Interviewer: The target is an HTH LytTR-type domain-containing protein from Bacillales: MSSLLEARNVYEDFEVETDILFFKVGDHDLVIFHGRNYNIKKRMSAEQLNRLLSNSSYYHVYGSCYVNLNKISAIEDDCIYFGEKGLYAKNVRVPRRKQESIRHLLKGLTS

The starting design is a 75-residue minibinder: NLIPLKNASIEDINGEIEIIFPPALFDKKENIVSIYIDDVKLKVKFDKKSGKYVVIYKGYVFILKLSKEDKKKIQ

Modelled complex:
């Protein structure tokens, strides 16, 4: 058996804590991971999804959207920014009631 | 010299994972196709035996999916 025939999971080579800005859980366990200039679409098993949703680096912002606390650059105008500029810059809307909670969590990360 | 190849993506052998990125770039003078993922430049190789464009990313081999229109620009 070669590792190529086992079809190594690209998601596992993209460290979810270091490479991904946010992810959204869609219908039928389809997860879309948002990197800085790319997206990864992957269908996940229930076990994989449970592990993903239990990751403490991610915070549930709304609906299906989870944001990597270690990648937040700013929260302005009801949006979370990740520091990119230009055409591919990404942002995530954030409900006002959650902004203060995120700011407190970010203060804990910079300690 | 650089021709953008719109509607391009890479996919694993089984189609279970798809990576979507900004338009790939075709350098007509050097006959090289390049893609960028997170500021990493990846060179695309044409496999004459299968007739497919392949990319090695993090040690895995992926197929570059190109539209018919973009394939004409390369050939």
């Amino acid at each position: 058996m070669s590792s190529l025939l086992e079809a190594r999971n690209v998601y596992e080579d993209f460290e979810v804590e270091t490479d991904i800005l946010f992810f959204k859980v869609g219908d039928h366990d389809l997860v879309i991971f948002h990197g800085r200039n790319y997206n990864i679409k992957k269908r996940m098993s229930a076990e994989q999804l449970n592990r993903l949703l239990s990751n403490s680096s991610y915070y549930h912002v709304y609906g299906s959207c989870y944001v990597n606390l270690n990648k937040i650059s700013a929260i302005e105008d009801d949006c979370i920014y990740f520091g990119e500029k230009g055409l591919y810059a990404k942002n995530v809307r954030v409900p006002r009631r959650k902004q203060e909670s995120i700011r407190h969590l970010l203060k804990g990360l910079t300690s | 010299n650089l021709i953008p190849l719109k509607n391009a993506s890479i996919e694993d052998i089984n189609g279970e994972i798809e990576i979507i990125f900004p338009p790939a770039l075709f350098d007509k003078k050097e006959n090289i196709v390049s893609i960028y993922i997170d500021d990493v430049k990846l060179k695309v190789k044409f496999d004459k035996k299968s007739g497919k464009y392949v990319v090695i990313y993090k040690g895995y081999v992926f197929i570059l999916k190109l539209s018919k229109e973009d394939k004409k620009k390369i050939q």

How does it sit?

Designer: One binder strand pairs with a target strand, with backbone hydrogen bonds from Glu18 to target Lys41 and from Ile20 to target Asn39. Binder Ile19, Tyr57 and Lys58 gather around Phe14 on a target helix. All structures and outcomes here are computed, not measured, with each effect judged by comparing predicted interfaces.

Interviewer: What happens with the binder edits Pro22Asp, Tyr57Phe and Tyr60Lys?

Designer: Pro22 touches target Asn37 and Tyr88, Tyr57 meets target Phe14, and Tyr60 lies against target Arg8 while hydrogen-bonding to target Asp13. The mutant ranks far worse than the start. It has no reliable placement, perhaps because new charges disrupt those contacts.

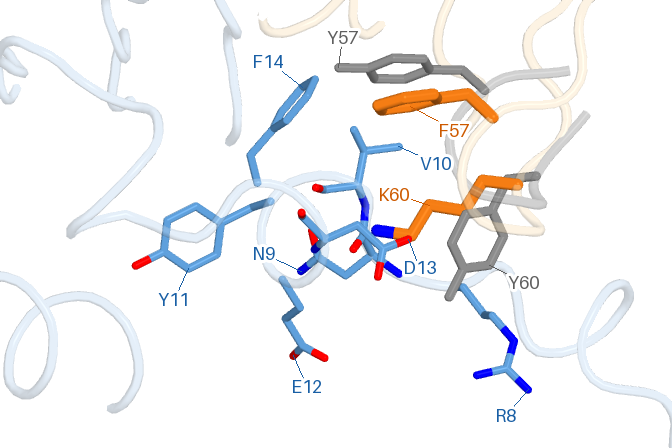
Tyr60Lys and Tyr57Phe overlaid on the earlier pose near target Arg8, Asp13 and Phe14, with old side chains gray, new ones orange and target residues blue. Throughout, dashed lines are the polar contacts of just the one model drawn; the text goes by what most predictions agree on, which may be fewer bonds.

Interviewer: And Glu16Gln with Glu18Tyr?

Designer: Glu16 grazes target Lys41, Lys42 and Arg43, and Glu18 pairs with target Lys41. This scores far below the start, and its docking is uncertain. Removing two acids beside a basic stretch may cost attraction.

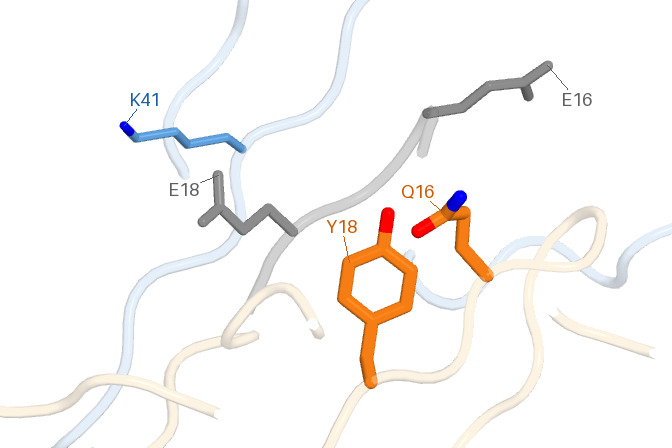
Glu18Tyr and Glu16Gln overlaid on the earlier pose near target Lys41.

Interviewer: What about Tyr57Thr alone?

Designer: Tyr57 rests on target Phe14. The mutant ranks better and becomes the best design so far. Threonine makes no lasting contact, and binder Lys58 also leaves target Phe14, so the contacts don't explain the gain.

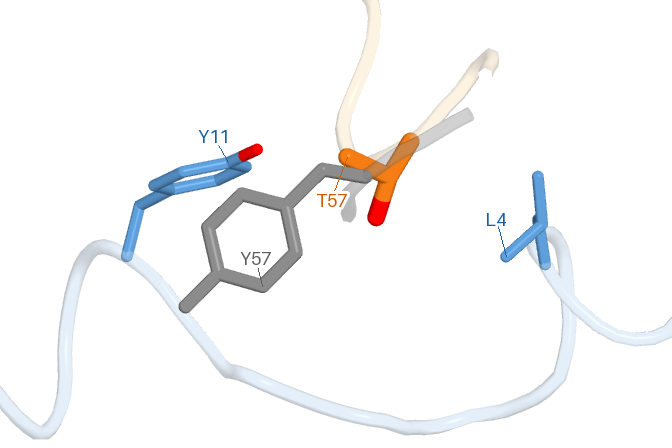
Tyr57Thr near target Leu4 and Tyr11, with the old binder overlaid on the new pose.

Interviewer: From there, Glu16Arg and Pro22Val?

Designer: Glu16 now makes a backbone hydrogen bond with target Arg43, and Pro22 brushes target Asn37 and Tyr38. The pair is predicted to impair binding. The binder shifts, Arg16 only skims target Lys41, and Val22 has no steady partner. Repulsion from the basic strand may contribute.

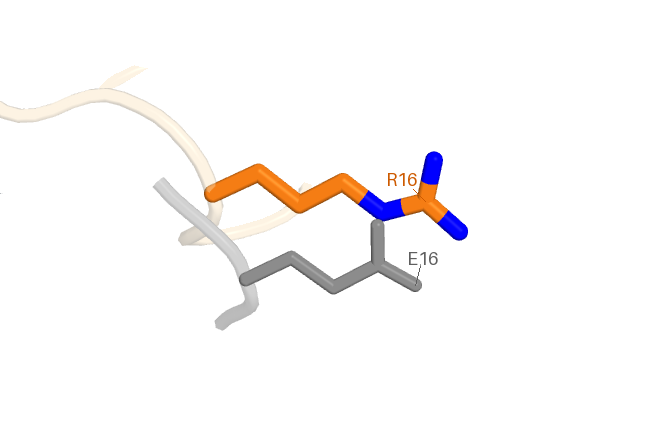
Glu16Arg, with no target residue near enough to draw.

Interviewer: How do Glu18Asp, Ile37Val and Leu42Phe fare?

Designer: Glu18 pairs with target Lys41, Ile37 touches target Phe14 and Tyr38, and Leu42 has no regular target contact. The mutant ranks far worse than the best design so far, with no dependable pose. Shortening two interface side chains could matter, but no edit is isolated.

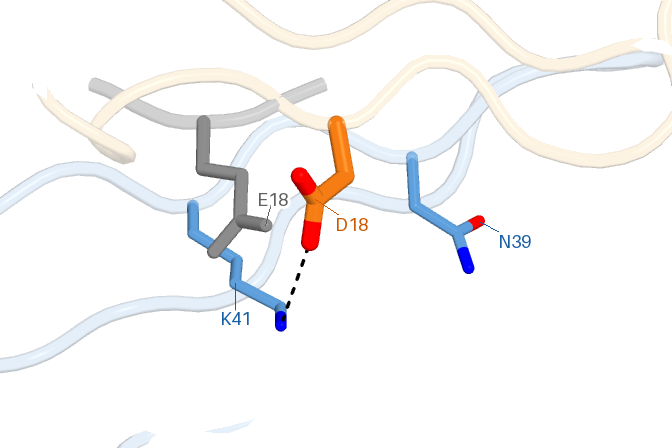
Glu18Asp beside target Asn39 and Lys41.

Interviewer: What does Phe62Ile do?

Designer: Phe62 has no steady hold on the target here. The mutant is expected to be a much weaker binder. It cannot be placed confidently, possibly because the ring supports the binder's own fold.

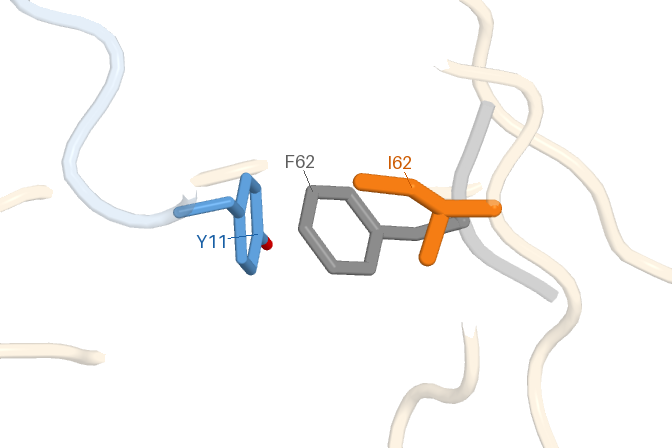
Phe62Ile near target Tyr11.

Interviewer: And Leu42Glu?

Designer: Leu42 also lacks a consistent target partner. This scores far below the best design so far, and no clear pose emerges. A charge may disturb hydrophobic packing within the binder.

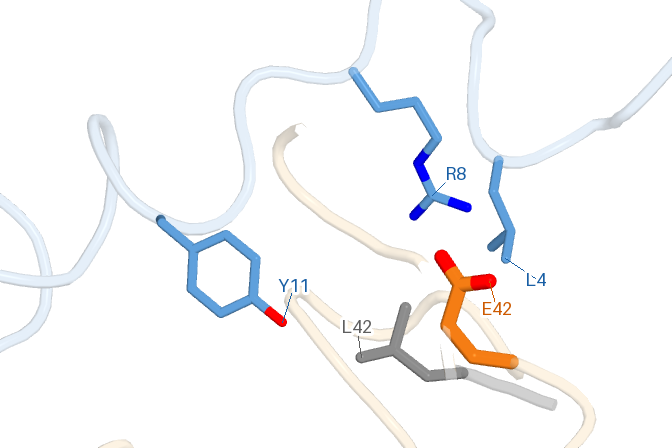
Leu42Glu overlaid on the earlier pose near target Leu4, Arg8 and Tyr11.

Interviewer: What about Ile37Met?

Designer: Ile37 sits against target Phe14 and Tyr38. The mutant ranks worse. Methionine holds neither ring, the pose moves, and binder Asp38 loses its hydrogen bond to target Asn37. Isoleucine's compact, branched shape probably fits better than a flexible chain.

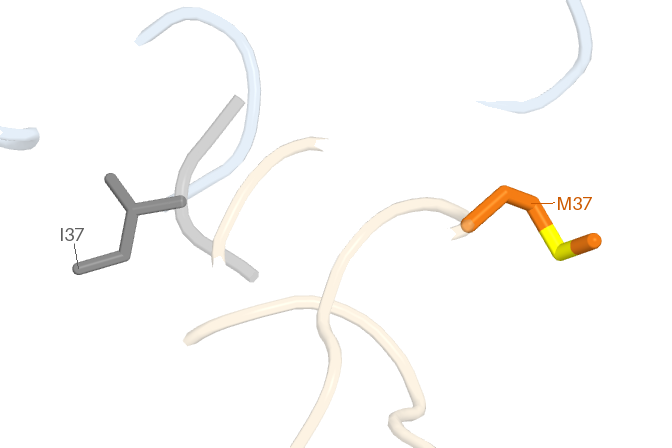
Ile37Met, with the old binder overlaid on the new pose.

Interviewer: Glu18Ile together with Thr57Val?

Designer: Glu18 bonds to the backbone of target Lys41, while Thr57 has no firm contact. This ranks far worse, without a trustworthy pose. Isoleucine can make the same backbone bond, so the lost charge may matter, though valine could share the blame.

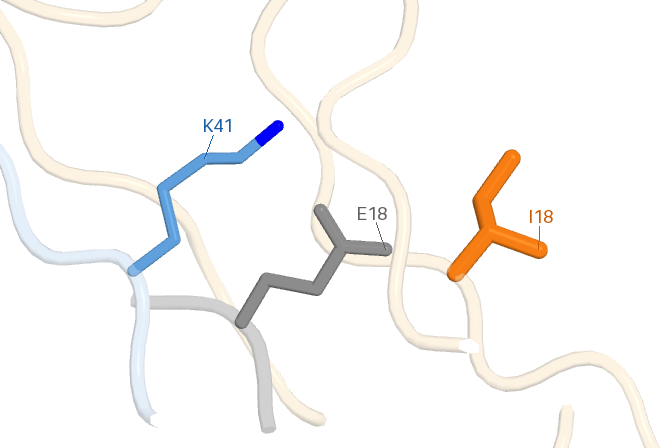
Glu18Ile overlaid on the earlier pose near target Lys41.

Interviewer: How about Ile20His, Ile56Arg and Lys58Tyr?

Designer: Of these positions, only Ile20 steadily engages the target, pairing with and leaning on its Asn39. The edits are predicted to impair binding severely. Placement becomes uncertain, perhaps because two strands trade isoleucines for polar residues.

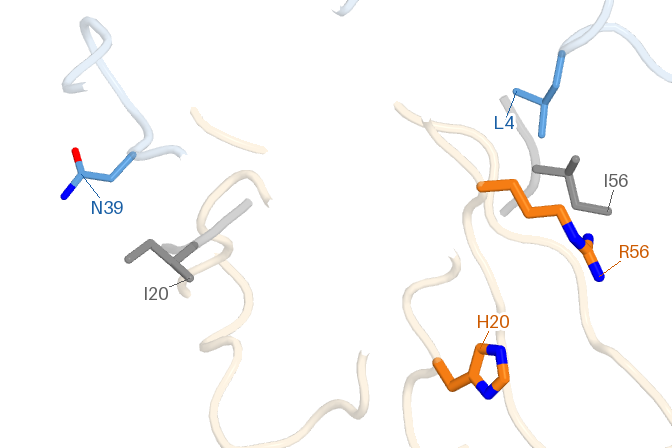
Ile20His and Ile56Arg overlaid on the earlier pose near target Leu4 and Asn39.

Interviewer: And Ile37Tyr, Val40Glu and Phe62Trp?

Designer: Ile37 contacts target Phe14 and Tyr38, and the other two have no stable target partners. The mutant scores below the best design so far. In a shifted pose, Tyr37 meets target Leu5, Glu40 meets target Leu4, and Trp62 stays unengaged. Those contacts apparently don't make up for isoleucine's.

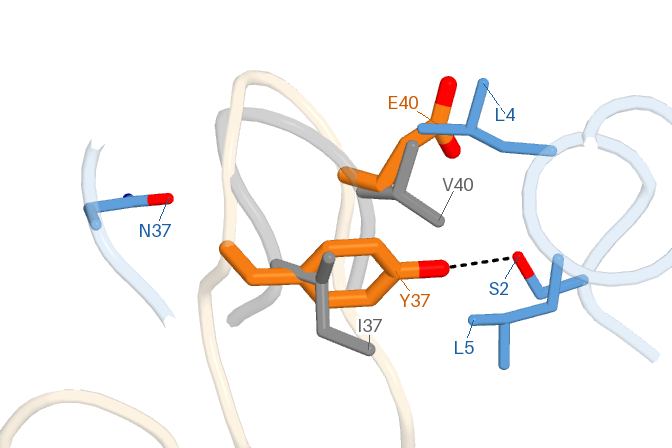
Ile37Tyr and Val40Glu near target Leu4 and Leu5, with the old binder overlaid on the new pose.

Interviewer: What comes of Glu16Gln, Tyr36His and Thr57Glu?

Designer: Glu16 pairs with target Arg43, Tyr36 grazes target Asn37, and Thr57 holds nothing steadily. The mutant ranks far worse and has no convincing pose. Losing the acid at binder position 16 is one possible cause.

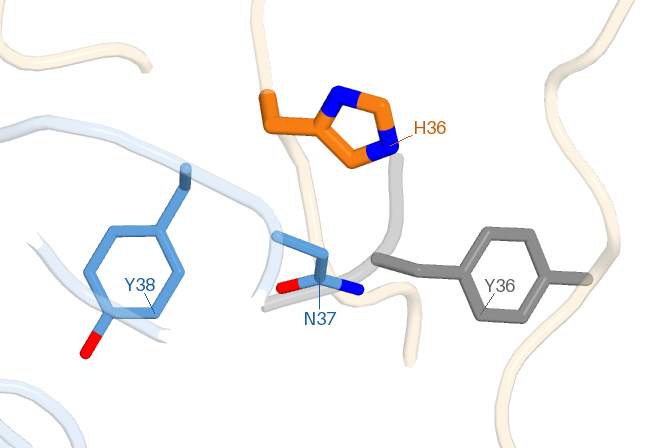
Tyr36His overlaid on the earlier pose near target Asn37 and Tyr38.

Interviewer: What about Glu16Asp, Phe21Leu and Thr57Tyr?

Designer: Glu16 has that backbone bond to target Arg43, Phe21 brushes target Asn37 and Tyr38, and Thr57 is unengaged. This is expected to be a stronger binder and becomes the best design so far.

The pose shifts. Asp16 keeps the backbone bond, adds a salt bridge to target Arg43 and touches target Tyr11. Leu21 skims target Asn37, while the restored Tyr57 and binder Ile17 meet target Phe14. Charge pairing and fuller burial of that ring plausibly help, but no single edit can take the credit.

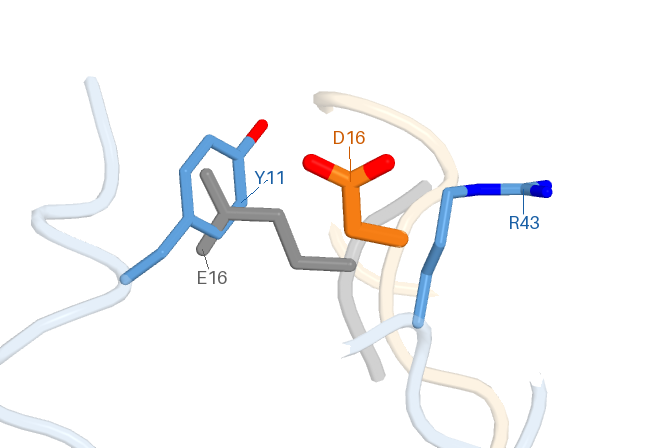
Glu16Asp near target Tyr11 and Arg43, with the old binder overlaid on the new pose.

Interviewer: On that design, Ile37Lys?

Designer: Ile37 lies against target Tyr38. The mutant ranks far worse. Lysine finds no lasting partner, the binder moves, and its Ile17 leaves target Phe14. A flexible, charged chain seems a poor match for this aromatic patch.

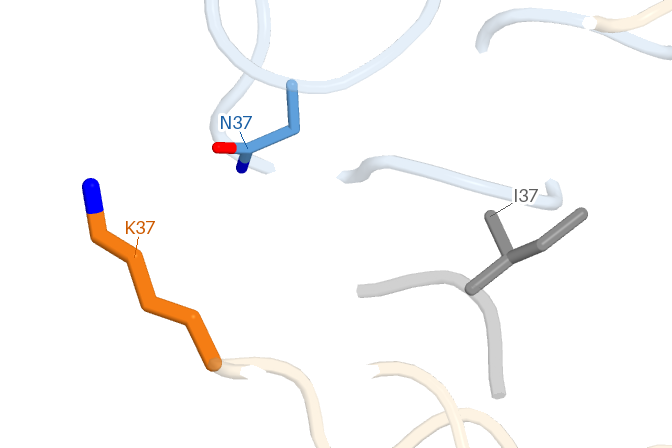
Ile37Lys near target Asn37, with the old binder overlaid on the new pose.

Interviewer: And Val61Lys with Ile63Val?

Designer: Val61 touches target Ala7 and makes a backbone hydrogen bond to target Asn9, while Ile63 has no regular contact. The mutant scores above the best design so far and replaces it.

Neither new residue steadily touches the target, but the pose changes. Binder Asp16 forms a salt bridge with target Lys42 and loses its backbone bond to target Arg43. Ile17 reaches target Val10, and Ile19 reaches target Phe14. The benefit is therefore probably indirect.

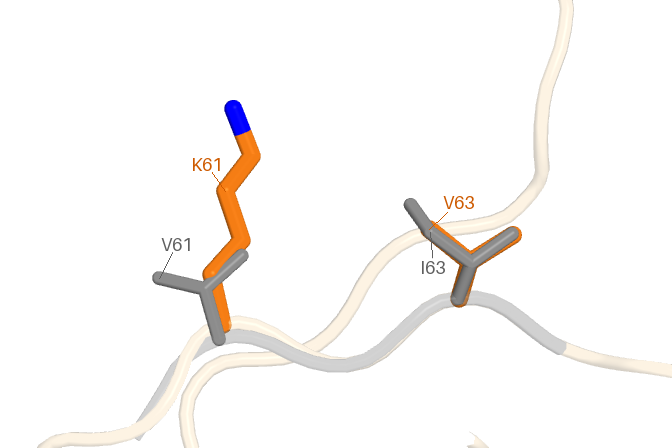
Val61Lys and Ile63Val, with the old binder overlaid on the new pose.

Interviewer: How do Glu18Tyr and Phe62Tyr fare?

Designer: Glu18 pairs with target Lys41, and Phe62 now rests on target Phe14. Together the edits are predicted to impair binding greatly. Tyr18 keeps the backbone bond and lies along target Lys41, but Tyr62 and binder Ile19 lose target Phe14. The missing acid or a hydroxyl in the hydrophobic cluster could be responsible.

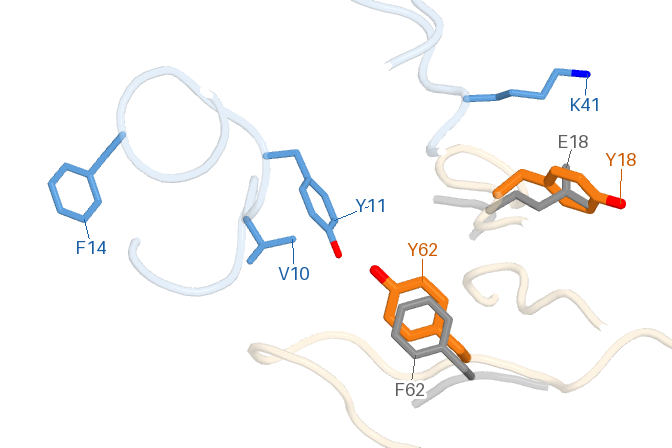
Glu18Tyr and Phe62Tyr with target Val10, Tyr11, Phe14 and Lys41.

Interviewer: What about Ile20His and Tyr60Phe?

Designer: Ile20 touches target Asn39 and Lys41. Tyr60 covers target Asp13 and Phe14, hydrogen-bonding to the aspartate. The mutant ranks far worse. His20 keeps its backbone bond to target Asn39 but loses the packing there. Phe60 touches target Arg8 and Asp13 but lacks the hydroxyl for the hydrogen bond. Either loss may matter.

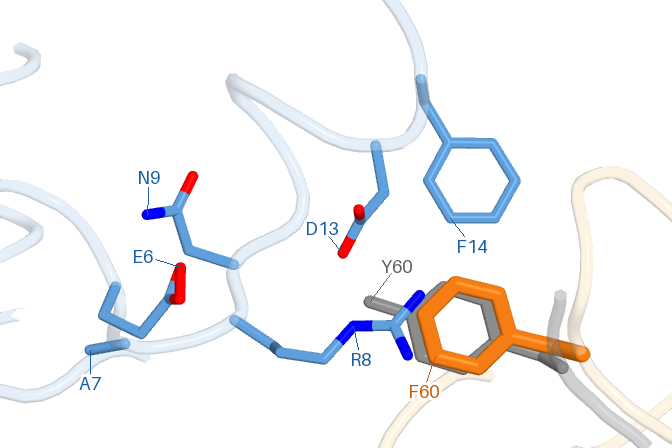
Tyr60Phe near target Arg8, Asp13 and Phe14.

Interviewer: And Tyr60Arg?

Designer: Tyr60 has the same hold on target Asp13 and Phe14. This mutant is expected to be a weaker binder. Arginine makes no stable contact despite the nearby acid, and binder Asp16 loses its salt bridge to target Lys42. The site seems to prefer a ring bearing a hydroxyl to a positive charge.

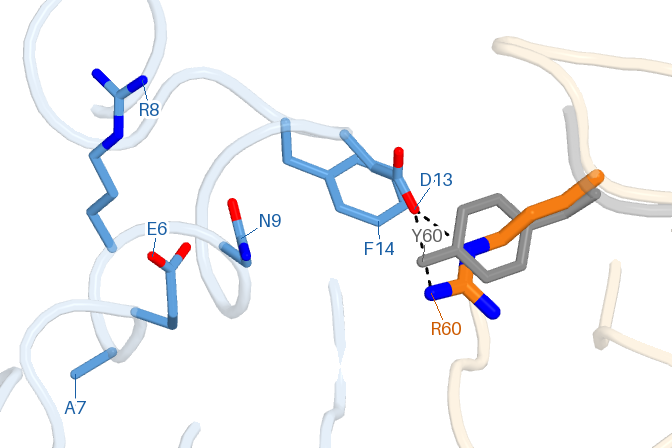
Tyr60Arg near target Arg8, Asp13 and Phe14.

Interviewer: Which design comes out best overall?

Designer: The one carrying Glu16Asp, Phe21Leu, Val61Lys and Ile63Val, which ranks far better than the start and has a confidently predicted interface: NLIPLKNASIEDINGDIEIILPPALFDKKENIVSIYIDDVKLKVKFDKKSGKYVVIYKGYKFVLKLSKEDKKKIQ

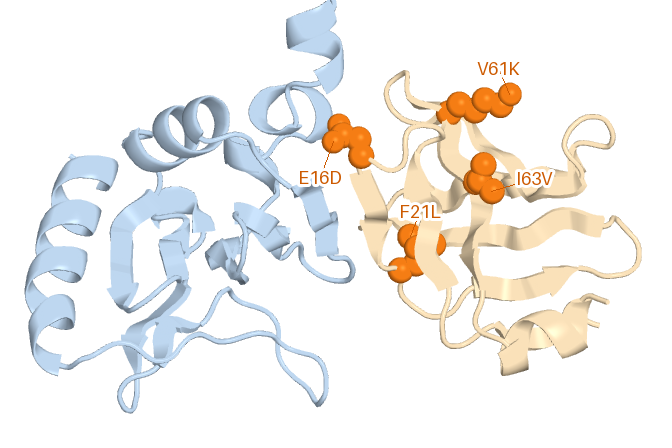
The final complex, with the target pale blue, the binder pale orange and side chains that differ from the start as orange spheres.

Interviewer: So what does this target want from a binder?

Designer: The predictions favor strand pairing through binder Glu18 and Ile20, with acids at positions 16 and 18 near the target's basic stretch from Lys41 to Arg43. They favor hydrophobic cover for target Phe14 and Tyr38 from binder Ile17, Ile19, Ile37 and Phe62, and a tyrosine at binder position 60 to hydrogen-bond with target Asp13. Binder Tyr57 joins that cover, though threonine ranks better in the starting context.

On the binder, they argue against replacing Ile37 with a flexible or charged residue, swapping the Phe62 ring for isoleucine, or putting a positive charge at position 60. Removing the acids also looks unfavorable, though that evidence comes only from combined edits. And they favor keeping Leu42, which appears to matter even without a steady target contact.